Nanobody side chains at a charged, largely helical site on phenylphosphate carboxylase subunit delta

The site poses a problem of mixed chemistry. Arginines and glutamates lie among histidines, hydrophobic side chains and exposed backbone groups, so a binder has to cover nonpolar surface without burying a charge or polar group that lacks a partner. The target is phenylphosphate carboxylase subunit delta from Gemmatimonadota, possibly one domain of the full protein, and the binder is a nanobody. All structures and binding outcomes here are computed, and none is measured.

Target sequence: MSSISAESARKVRVVLLDVDGVMTDGGLYYSASDRGEAEGRRFHVHDGLAVHMLRRAGVEVAVVSGKISAPVRKRAESLGIVEIHQVSAFGKLEAVDGILRRLGATWDEAAFLADDLADLPVLREVGLPAAVANAVPEVREAAGWLGEVPGGAGAVREFAEALLKGRGEWASLVEGYVAECVEHWRSKQGE

Starting nanobody: QVQLQESGGGLVQSGGSLRLSCAASRNISRFYEIGWYRQAPGNQRELVASITDYGLTIYVDSVKGRFTISRDIAENTVYLQMNSLNPEDTAVYYCKGSEARFGTESDYWGKGTQVTVSS

Structure prediction before any mutation:
Amino acid sequence: MSSISAESARKVRVVLLDVDGVMTDGGLYYSASDRGEAEGRRFHVHDGLAVHMLRRAGVEVAVVSGKISAPVRKRAESLGIVEIHQVSAFGKLEAVDGILRRLGATWDEAAFLADDLADLPVLREVGLPAAVANAVPEVREAAGWLGEVPGGAGAVREFAEALLKGRGEWASLVEGYVAECVEHWRSKQGE
Amino acid sequence: QVQLQESGGGLVQSGGSLRLSCAASRNISRFYEIGWYRQAPGNQRELVASITDYGLTIYVDSVKGRFTISRDIAENTVYLQMNSLNPEDTAVYYCKGSEARFGTESDYWGKGTQVTVSS
């Protein structure tokens, strides 16, 4: 598992996620019925907890995707993600610039986790460009962090863990989660 | 900016049940904690039950086994099912949501809904 230096990790205030090939395996699932076609995506549950942990650490999480998709919006909303941008590859620089201005953050304070060529313009501008295991060679070359887990298999969790470990916060976030689980259980005793 | 609106309060006999609802004007998954507080006349506002962004629930001792908090993310609503009510549960019940961005915390309160339990 690749590490992120403390200096790099502490700079990151915003984590930007591509969806297909990063939060998903890049596959599109279609079904058809008498009521029309439906499109699906498979998301990994480890990534969900990781997003909550990033947010608990004060790191903003945003989605910047190249395709309009209702499953993507529902997933992002369920994780409390405010910034959900489903734009063409040509619109990603503008979308990210808008996110950063709204948050009062700089490009150097942003990380972007990507798999494909459409993200190269953003990757070349962020302070921490990151690539999943299935990323194309050009994205891997541009990355300052390379994951070993493919998109849809926990790649977002892998990156979040590396970032939070670089910040020195992973262990305390894990203990905080465990403590909440115990308090949840104890608070229900005495029915 | 964020609005929380409670409903479902009213008058109920001892031993009865009520279900409170808290409708939020935006995505409730943004709150790292959302839940219910209550305040009886002359008392401080106290926690009743809450649910965290991890989906974990917390209850105070006085309501354990009688009250159940739940949420419906699709409807942006948090519920409090209150069973086996007694007169000591009489209070104004408030919905509270807490969120943080870049470590800056913001708390949002509803206007409250009255629950009155007669003996």
């Amino acid at each position: 598992m690749s590490s992120i230096s403390a200096e790099s990790a502490r700079k990151v205030r915003v984590v930007l996620l591509d969806v297909d090939g990063v939060m998903t395996d890049g596959g599109l699932y279609y079904s058809a019925s008498d009521r029309g076609e439906a499109e699906g995506r498979r998301f990994h549950v480890h990534d969900g907890l990781a997003v909550h942990m990033l947010r608990r650490a004060g790191v903003e999480v945003a989605v910047v995707s190249g395709k309009i998709s209702a499953p993507v919006r529902k997933r992002a909303e369920s994780l409390g993600i405010v910034e959900i941008h489903q734009v063409s590859a040509f619109g990603k620089l503008e979308a990210v610039d808008g996110i950063l201005r709204r948050l009062g953050a700089t490009w150097d304070e942003a990380a972007f986790l990507a798999d494909d060529l459409a993200d190269l313009p953003v990757l070349r501008e962020v302070g921490l460009p990151a690539a999943v295991a299935n990323a194309v060679p050009e994205v891997r070359e541009a990355a300052g962090w390379l994951g070993e887990v493919p998109g849809g298999a926990g790649a977002v969790r892998e990156f979040a863990e590396a970032l939070l470990k670089g910040r020195g916060e992973w262990a305390s976030l894990v203990e905080g989660y465990v403590a909440e689980c115990v308090e949840h259980w104890r608070s229900k005793q005495g029915e | 900016q964020v609005q929380l609106q409670e409903s479902g309060g009213g008058l109920v006999q001892s031993g009865g049940s009520l279900r409170l609802s808290c409708a939020a004007s935006r995505n409730i998954s943004r709150f790292y904690e959302i839940g219910w507080y209550r305040q009886a006349p002359g008392n401080q506002r106290e926690l009743v039950a809450s649910i965290t962004d991890y989906g974990l629930t917390i209850y105070v001792d006085s309501v354990k086994g009688r009250f159940t908090i739940s949420r419906d993310i699709a409807e942006n609503t948090v519920y409090l099912q209150m069973n086996s009510l007694n007169p000591e549960d009489t209070a104004v019940y408030y919905c509270k949501g807490s969120e943080a961005r870049f470590g800056t915390e913001s708390d949002y309160w509803g206007k409250g809904t009255q629950v009155t339990v007669s003996s």

Numbering runs sequentially along each chain and follows no antibody scheme. Every change is made in the nanobody, and each trial is compared with the baseline, the best design up to that point.

Trial 1. N27D+Y59R comes out far behind in the prediction. In the baseline, N27 of CDR1 hydrogen-bonds to the backbone of target E77, while Y59 of CDR2 packs against target S187 and K188. The variant has no reliable pose. Each new charge would sit near a like charge on the target, so repulsion is plausible, but neither change can be blamed individually.

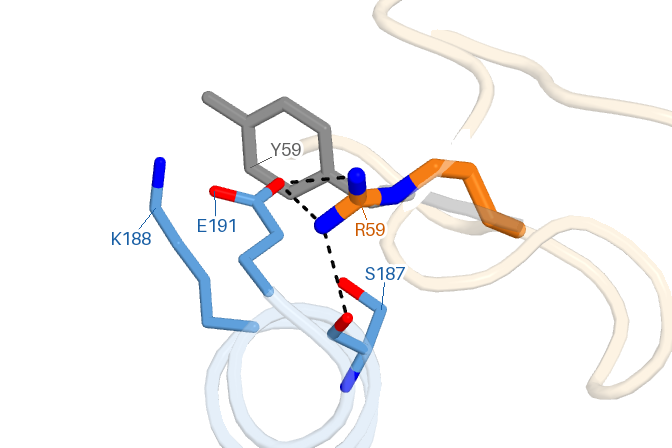
Y59R beside target S187, K188 and E191, with the old side chain gray, the new one orange and target residues blue. These views use one predicted model apiece and draw its polar contacts as dashes; a bond that most other predictions lack is treated as absent in the text.

Trial 2. Predicted binding is much weaker with N27Y+D53Q. The first change puts a bulky ring where asparagine meets target E77. The second removes the CDR2 charge that forms a salt bridge with target R56. Either could be costly, and with no dependable model of the complex their effects remain unresolved.

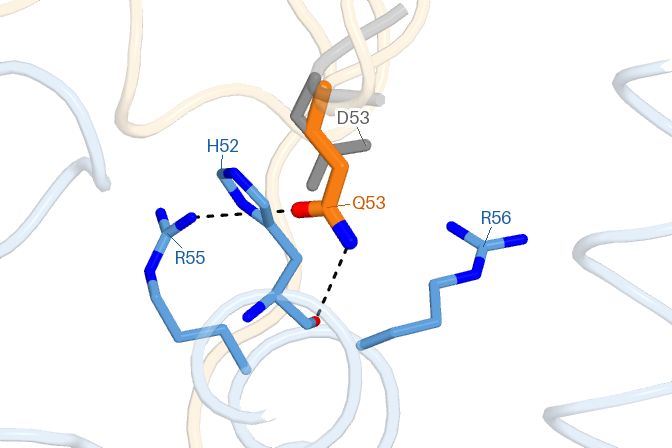
D53Q with target H52, R55 and R56.

Trial 3. Y54W+T57Y underperforms badly in silico. In CDR2, Y54 fits between two target helices, touching L49, H52 and R56 on one and Y177 and E180 on the other. Nanobody T57 hydrogen-bonds to target H184 and S187. Two larger side chains may crowd this region, although the variant yields no trustworthy pose to confirm it.

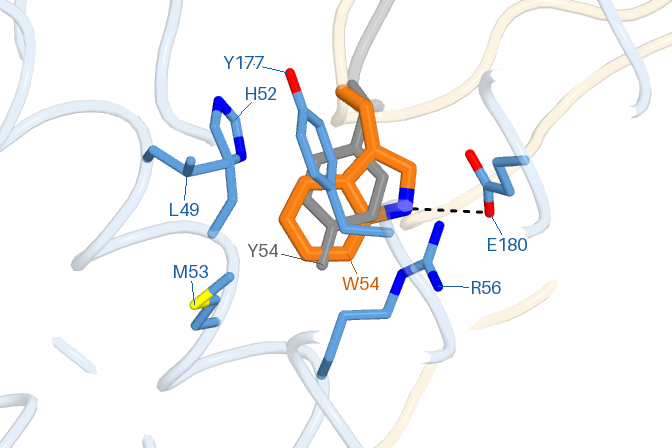
Y54W among target L49, H52, M53, R56, Y177 and E180.

Trial 4. F102W is inferior by the score. The CDR3 phenylalanine packs on target R13, V14, E60 and L103. Tryptophan keeps these contacts except the one with V14, and nanobody T52 gains packing on target E180. The larger ring appears to fit this patch less well, and the starting design remains the baseline.

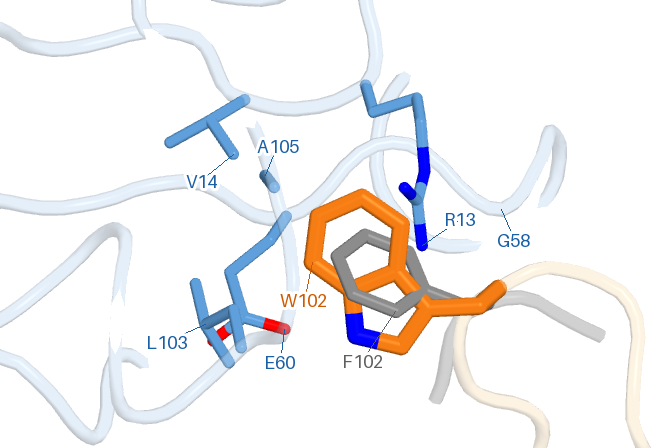
F102W with target R13, V14, E60 and L103.

Trial 5. I58F comes out ahead in the prediction. At this CDR2 position isoleucine packs only on target E183, whereas phenylalanine also reaches E180 and H184 along the same helix. A broad ring can cover the nonpolar stems of glutamates and lie against a histidine, which probably outweighs the packing lost between nanobody R30 and target G80. I58F is carried forward.

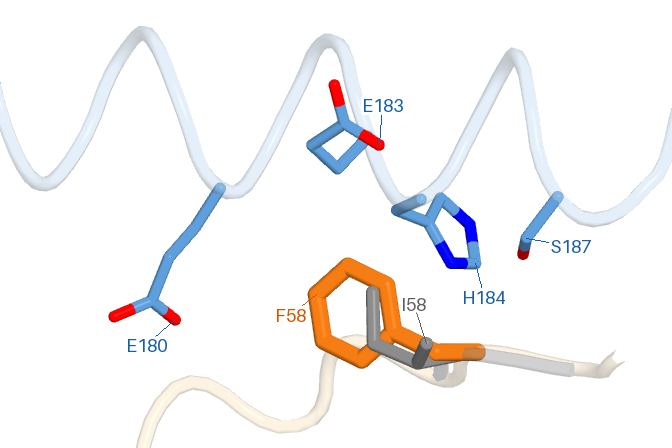
I58F against target E180, E183, H184 and S187.

Trial 6. With S29D, predicted binding is far weaker. The CDR1 serine hydrogen-bonds to the backbone of target S78, and aspartate loses that bond while keeping its own backbone bond to target R55. Elsewhere, nanobody D53 gains a salt bridge with target R55 but sits close to the like charge of E180, and nanobody F102 loses contact with target E60. Aspartate cannot donate a hydrogen bond as serine does, and its extra bulk may also shift the pose.

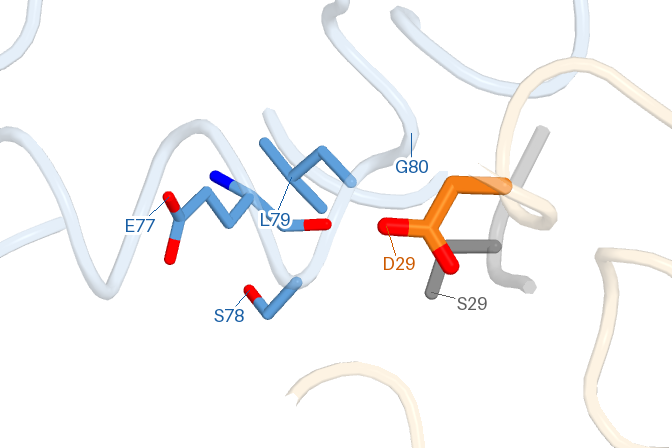
S29D near target E77, S78, L79 and G80.

Trial 7. F58Q falls well behind the baseline in the prediction. Glutamine replaces the ring that covers target E180, E183 and H184, and the complex is no longer modelled with confidence. Taken with the isoleucine result, this suggests that position 58 needs nonpolar surface, even though its neighbours on the target are polar.

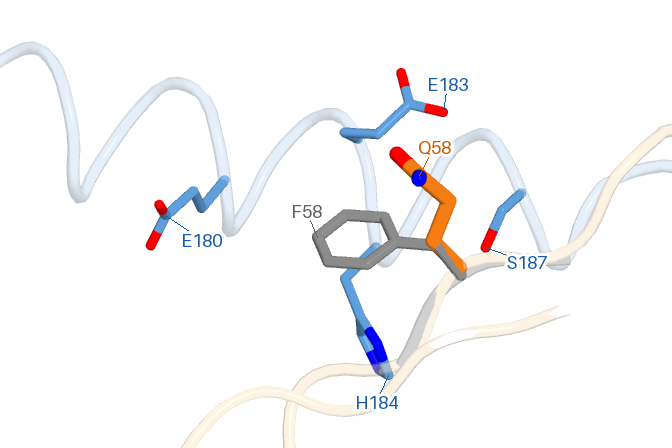
F58Q with target E180, E183, H184 and S187.

Trial 8. Y54R is greatly inferior by the score. No reliable pose emerges. Arginine could in principle pair with target E180, but it gives up the ring that packs on target L49 and Y177 and brings positive charge toward target R56. The cleft seems poorly suited to that exchange.

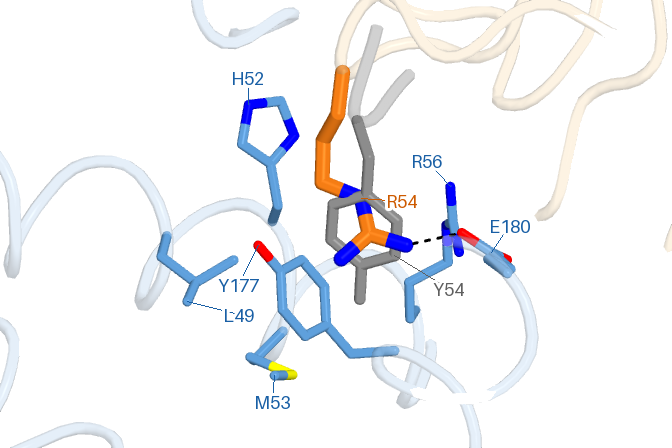
Y54R among target L49, H52, R56, Y177 and E180.

Trial 9. S29N underperforms by a wide margin in silico. Asparagine keeps serine's hydrogen bonds and adds another to the backbone of target E77, along with packing on S78. Nanobody D53 again gains a salt bridge with target R55. However, nanobody Y32, T52 and I73 lose their contacts with target R56, E180 and S78, respectively. Since neutral asparagine and charged aspartate both fare poorly, the likelier shared cause is that a side chain larger than serine displaces the surrounding interface.

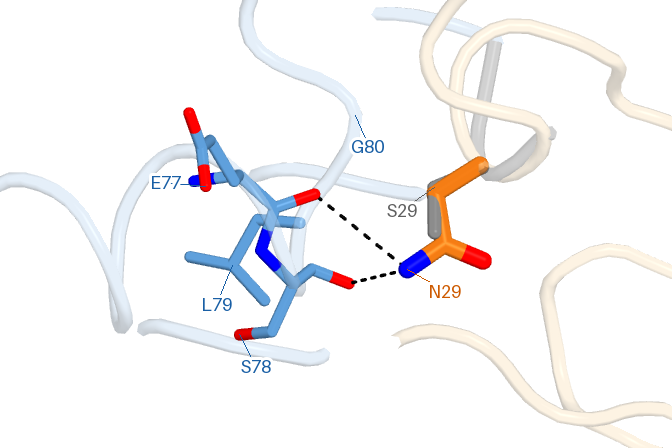
S29N near target E77, S78, L79 and G80.

Trial 10. N27M+Y32F outperforms the baseline in silico. Methionine trades the hydrogen bond to target E77 for packing on E77 and the adjacent loop residues G80, I81 and V82. Also in CDR1, F32 lies against both target R55 and R56, where tyrosine touches only R56. Nanobody D53 adds a salt bridge with target R55, the S29 hydrogen bond moves from target S78 to E77, and nanobody F102 loses target V14. Wider nonpolar coverage is a reasonable explanation, though the credit cannot be divided. Both changes join I58F in the baseline.

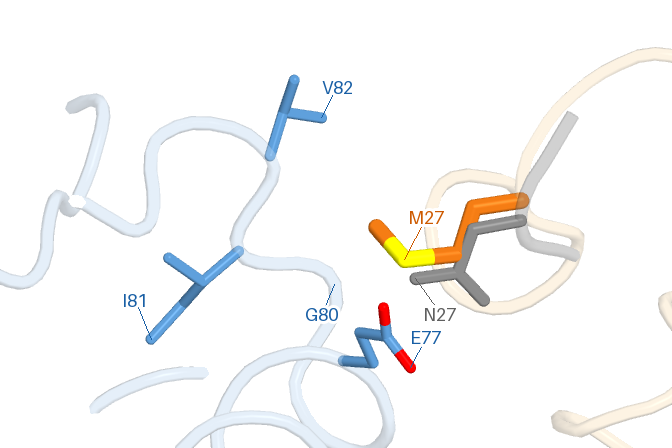
N27M with target E77, G80, I81 and V82.

Trial 11. Predicted binding is much weaker for D53S. The baseline aspartate forms salt bridges with target R55 and R56, while serine merely grazes target H52. Neighbouring nanobody Y54 also loses its packing on target R56 and E180. The acid therefore seems both to offset the arginines and to help seat the tyrosine, a reading consistent with the earlier pair containing D53Q.

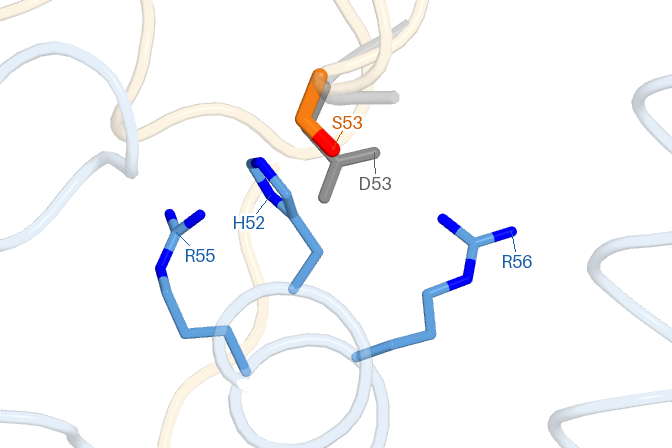
D53S with target H52, R55 and R56.

Trial 12. Y54K comes out far behind in the prediction. As with arginine, the variant cannot be placed on the target with confidence. Lysine offers a thin, flexible chain in place of a flat ring, and its charge would lie near target L49 and R56. Lost packing and an unfavorable setting for positive charge probably both contribute.

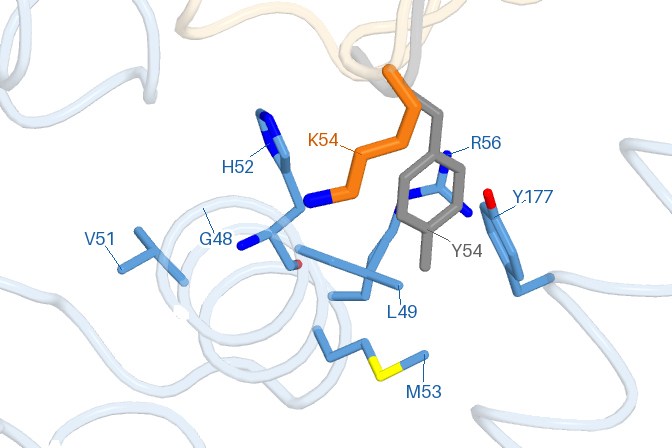
Y54K laid onto the baseline pose, with target L49, H52, M53, R56 and Y177.

Trial 13. E99F is about level with the baseline by the score. Neither glutamate nor phenylalanine at this CDR3 position makes a persistent contact with the target, which probably explains why so large a chemical difference matters so little. The baseline keeps E99.

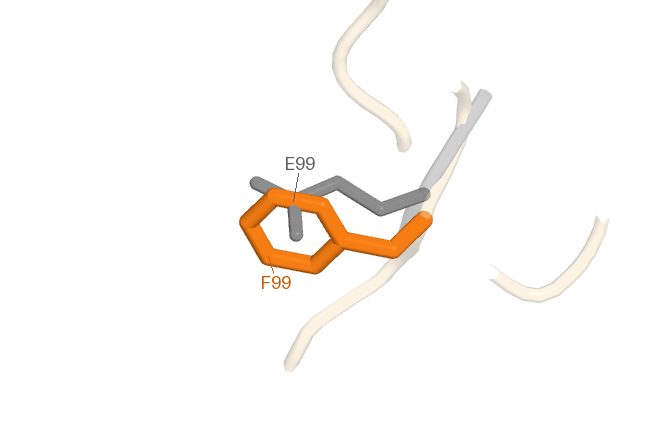
E99F, with no target residue near enough to be drawn.

Trial 14. M27G+F32N underperforms in silico. Glycine gives up the methionine's packing on target E77, G80, I81 and V82. Asparagine only brushes target R56, where phenylalanine covers both R55 and R56. Nanobody T52 gains packing on target E180, and the S29 hydrogen bond returns to target S78. The result supports the value of nonpolar bulk in CDR1, again without separating the two positions.

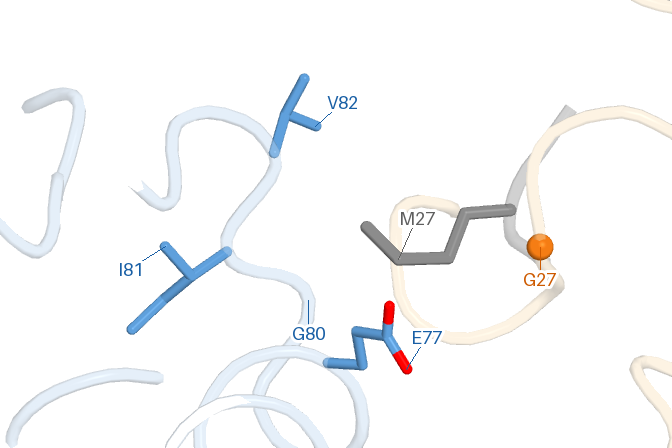
M27G with target E77, G80, I81 and V82.

Trial 15. R30D is far inferior by the score. The CDR1 arginine packs on target V82 and hydrogen-bonds through its backbone to target R55. Aspartate leaves no credible pose. Its short side chain would offer V82 little cover and would put negative charge in the vicinity of target E60, either of which could explain the loss.

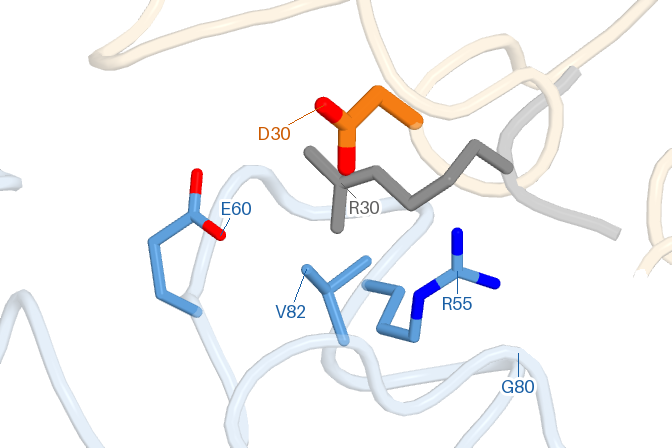
R30D with target R55, E60, G80 and V82.

Trial 16. Y54L gives weaker predicted binding. Leucine still packs on target L49, H52 and Y177 but no longer reaches R56 or E180. Nanobody D53 gains a hydrogen bond to target H52, and nanobody M27 loses contact with target G80. The penalty is smaller than with arginine or lysine, suggesting that a nonpolar side chain fills part of the role while tyrosine spans the cleft more completely.

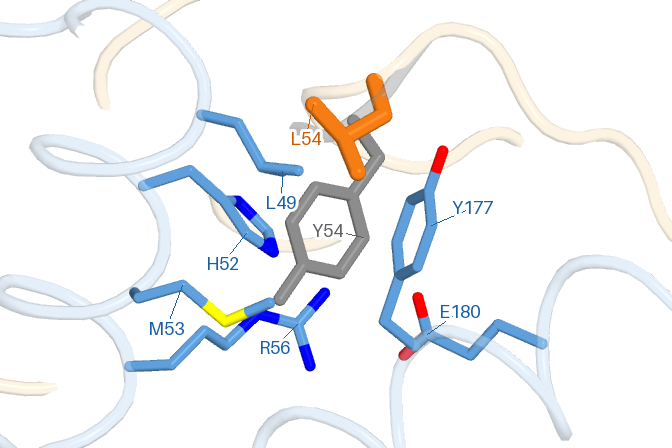
Y54L among target L49, H52, R56, Y177 and E180.

Trial 17. R101I comes out ahead in the prediction. This CDR3 arginine forms a salt bridge with target E60 in the starting design, but in the current baseline it only skims target L103. Isoleucine makes similarly faint contact, with target E60. Elsewhere, nanobody F102 regains target V14 and nanobody S29 packs on target S78. The residue's own contacts do not explain the gain, which may come from better seating of the loops. R101I is kept.

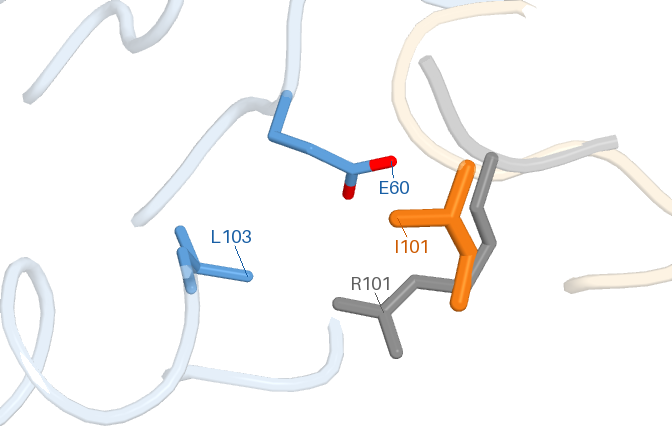
R101I with target E60 and L103.

The best design overall carries N27M+Y32F+I58F+R101I. Its predicted binding is much stronger than that of the starting nanobody, and its modelled interface is moderately confident.

Final nanobody: QVQLQESGGGLVQSGGSLRLSCAASRMISRFFEIGWYRQAPGNQRELVASITDYGLTFYVDSVKGRFTISRDIAENTVYLQMNSLNPEDTAVYYCKGSEAIFGTESDYWGKGTQVTVSS

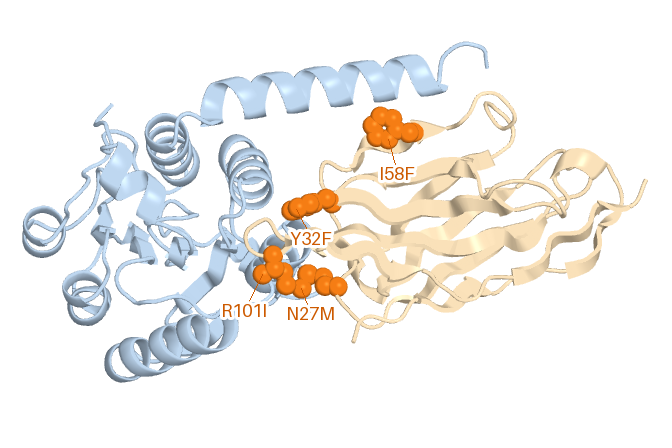
The whole final complex, with the target pale blue, the nanobody pale orange and the side chains that differ from the start as orange spheres.

For this target, the predictions favor nonpolar coverage around well-paired charges. In CDR2, they favor tyrosine at 54 between the target helices, aspartate at 53 against target R55 and R56, and phenylalanine at 58 over target E180, E183 and H184. Nanobody L56, T57, Y59 and framework K64 extend the contact along the helix running to target K188, although none is tested alone.

In CDR1, the preferred residues are a small serine at 29 and arginine at 30, which in the final model packs on target G80 and V82 and forms a salt bridge with E60, despite lying near target R55. Methionine at 27 and phenylalanine at 32 are favored as a pair, covering the target's G80 to V82 loop and its paired arginines. In CDR3, phenylalanine suits position 102 against target R13, V14, E60 and L103, isoleucine is preferred to arginine at 101, and position 99 appears indifferent between glutamate and phenylalanine.

The predictions argue against positive charge or a smaller side chain at 54, loss of the acid at 53, an acid at 30, a larger residue at 29, glutamine at 58 and tryptophan at 102.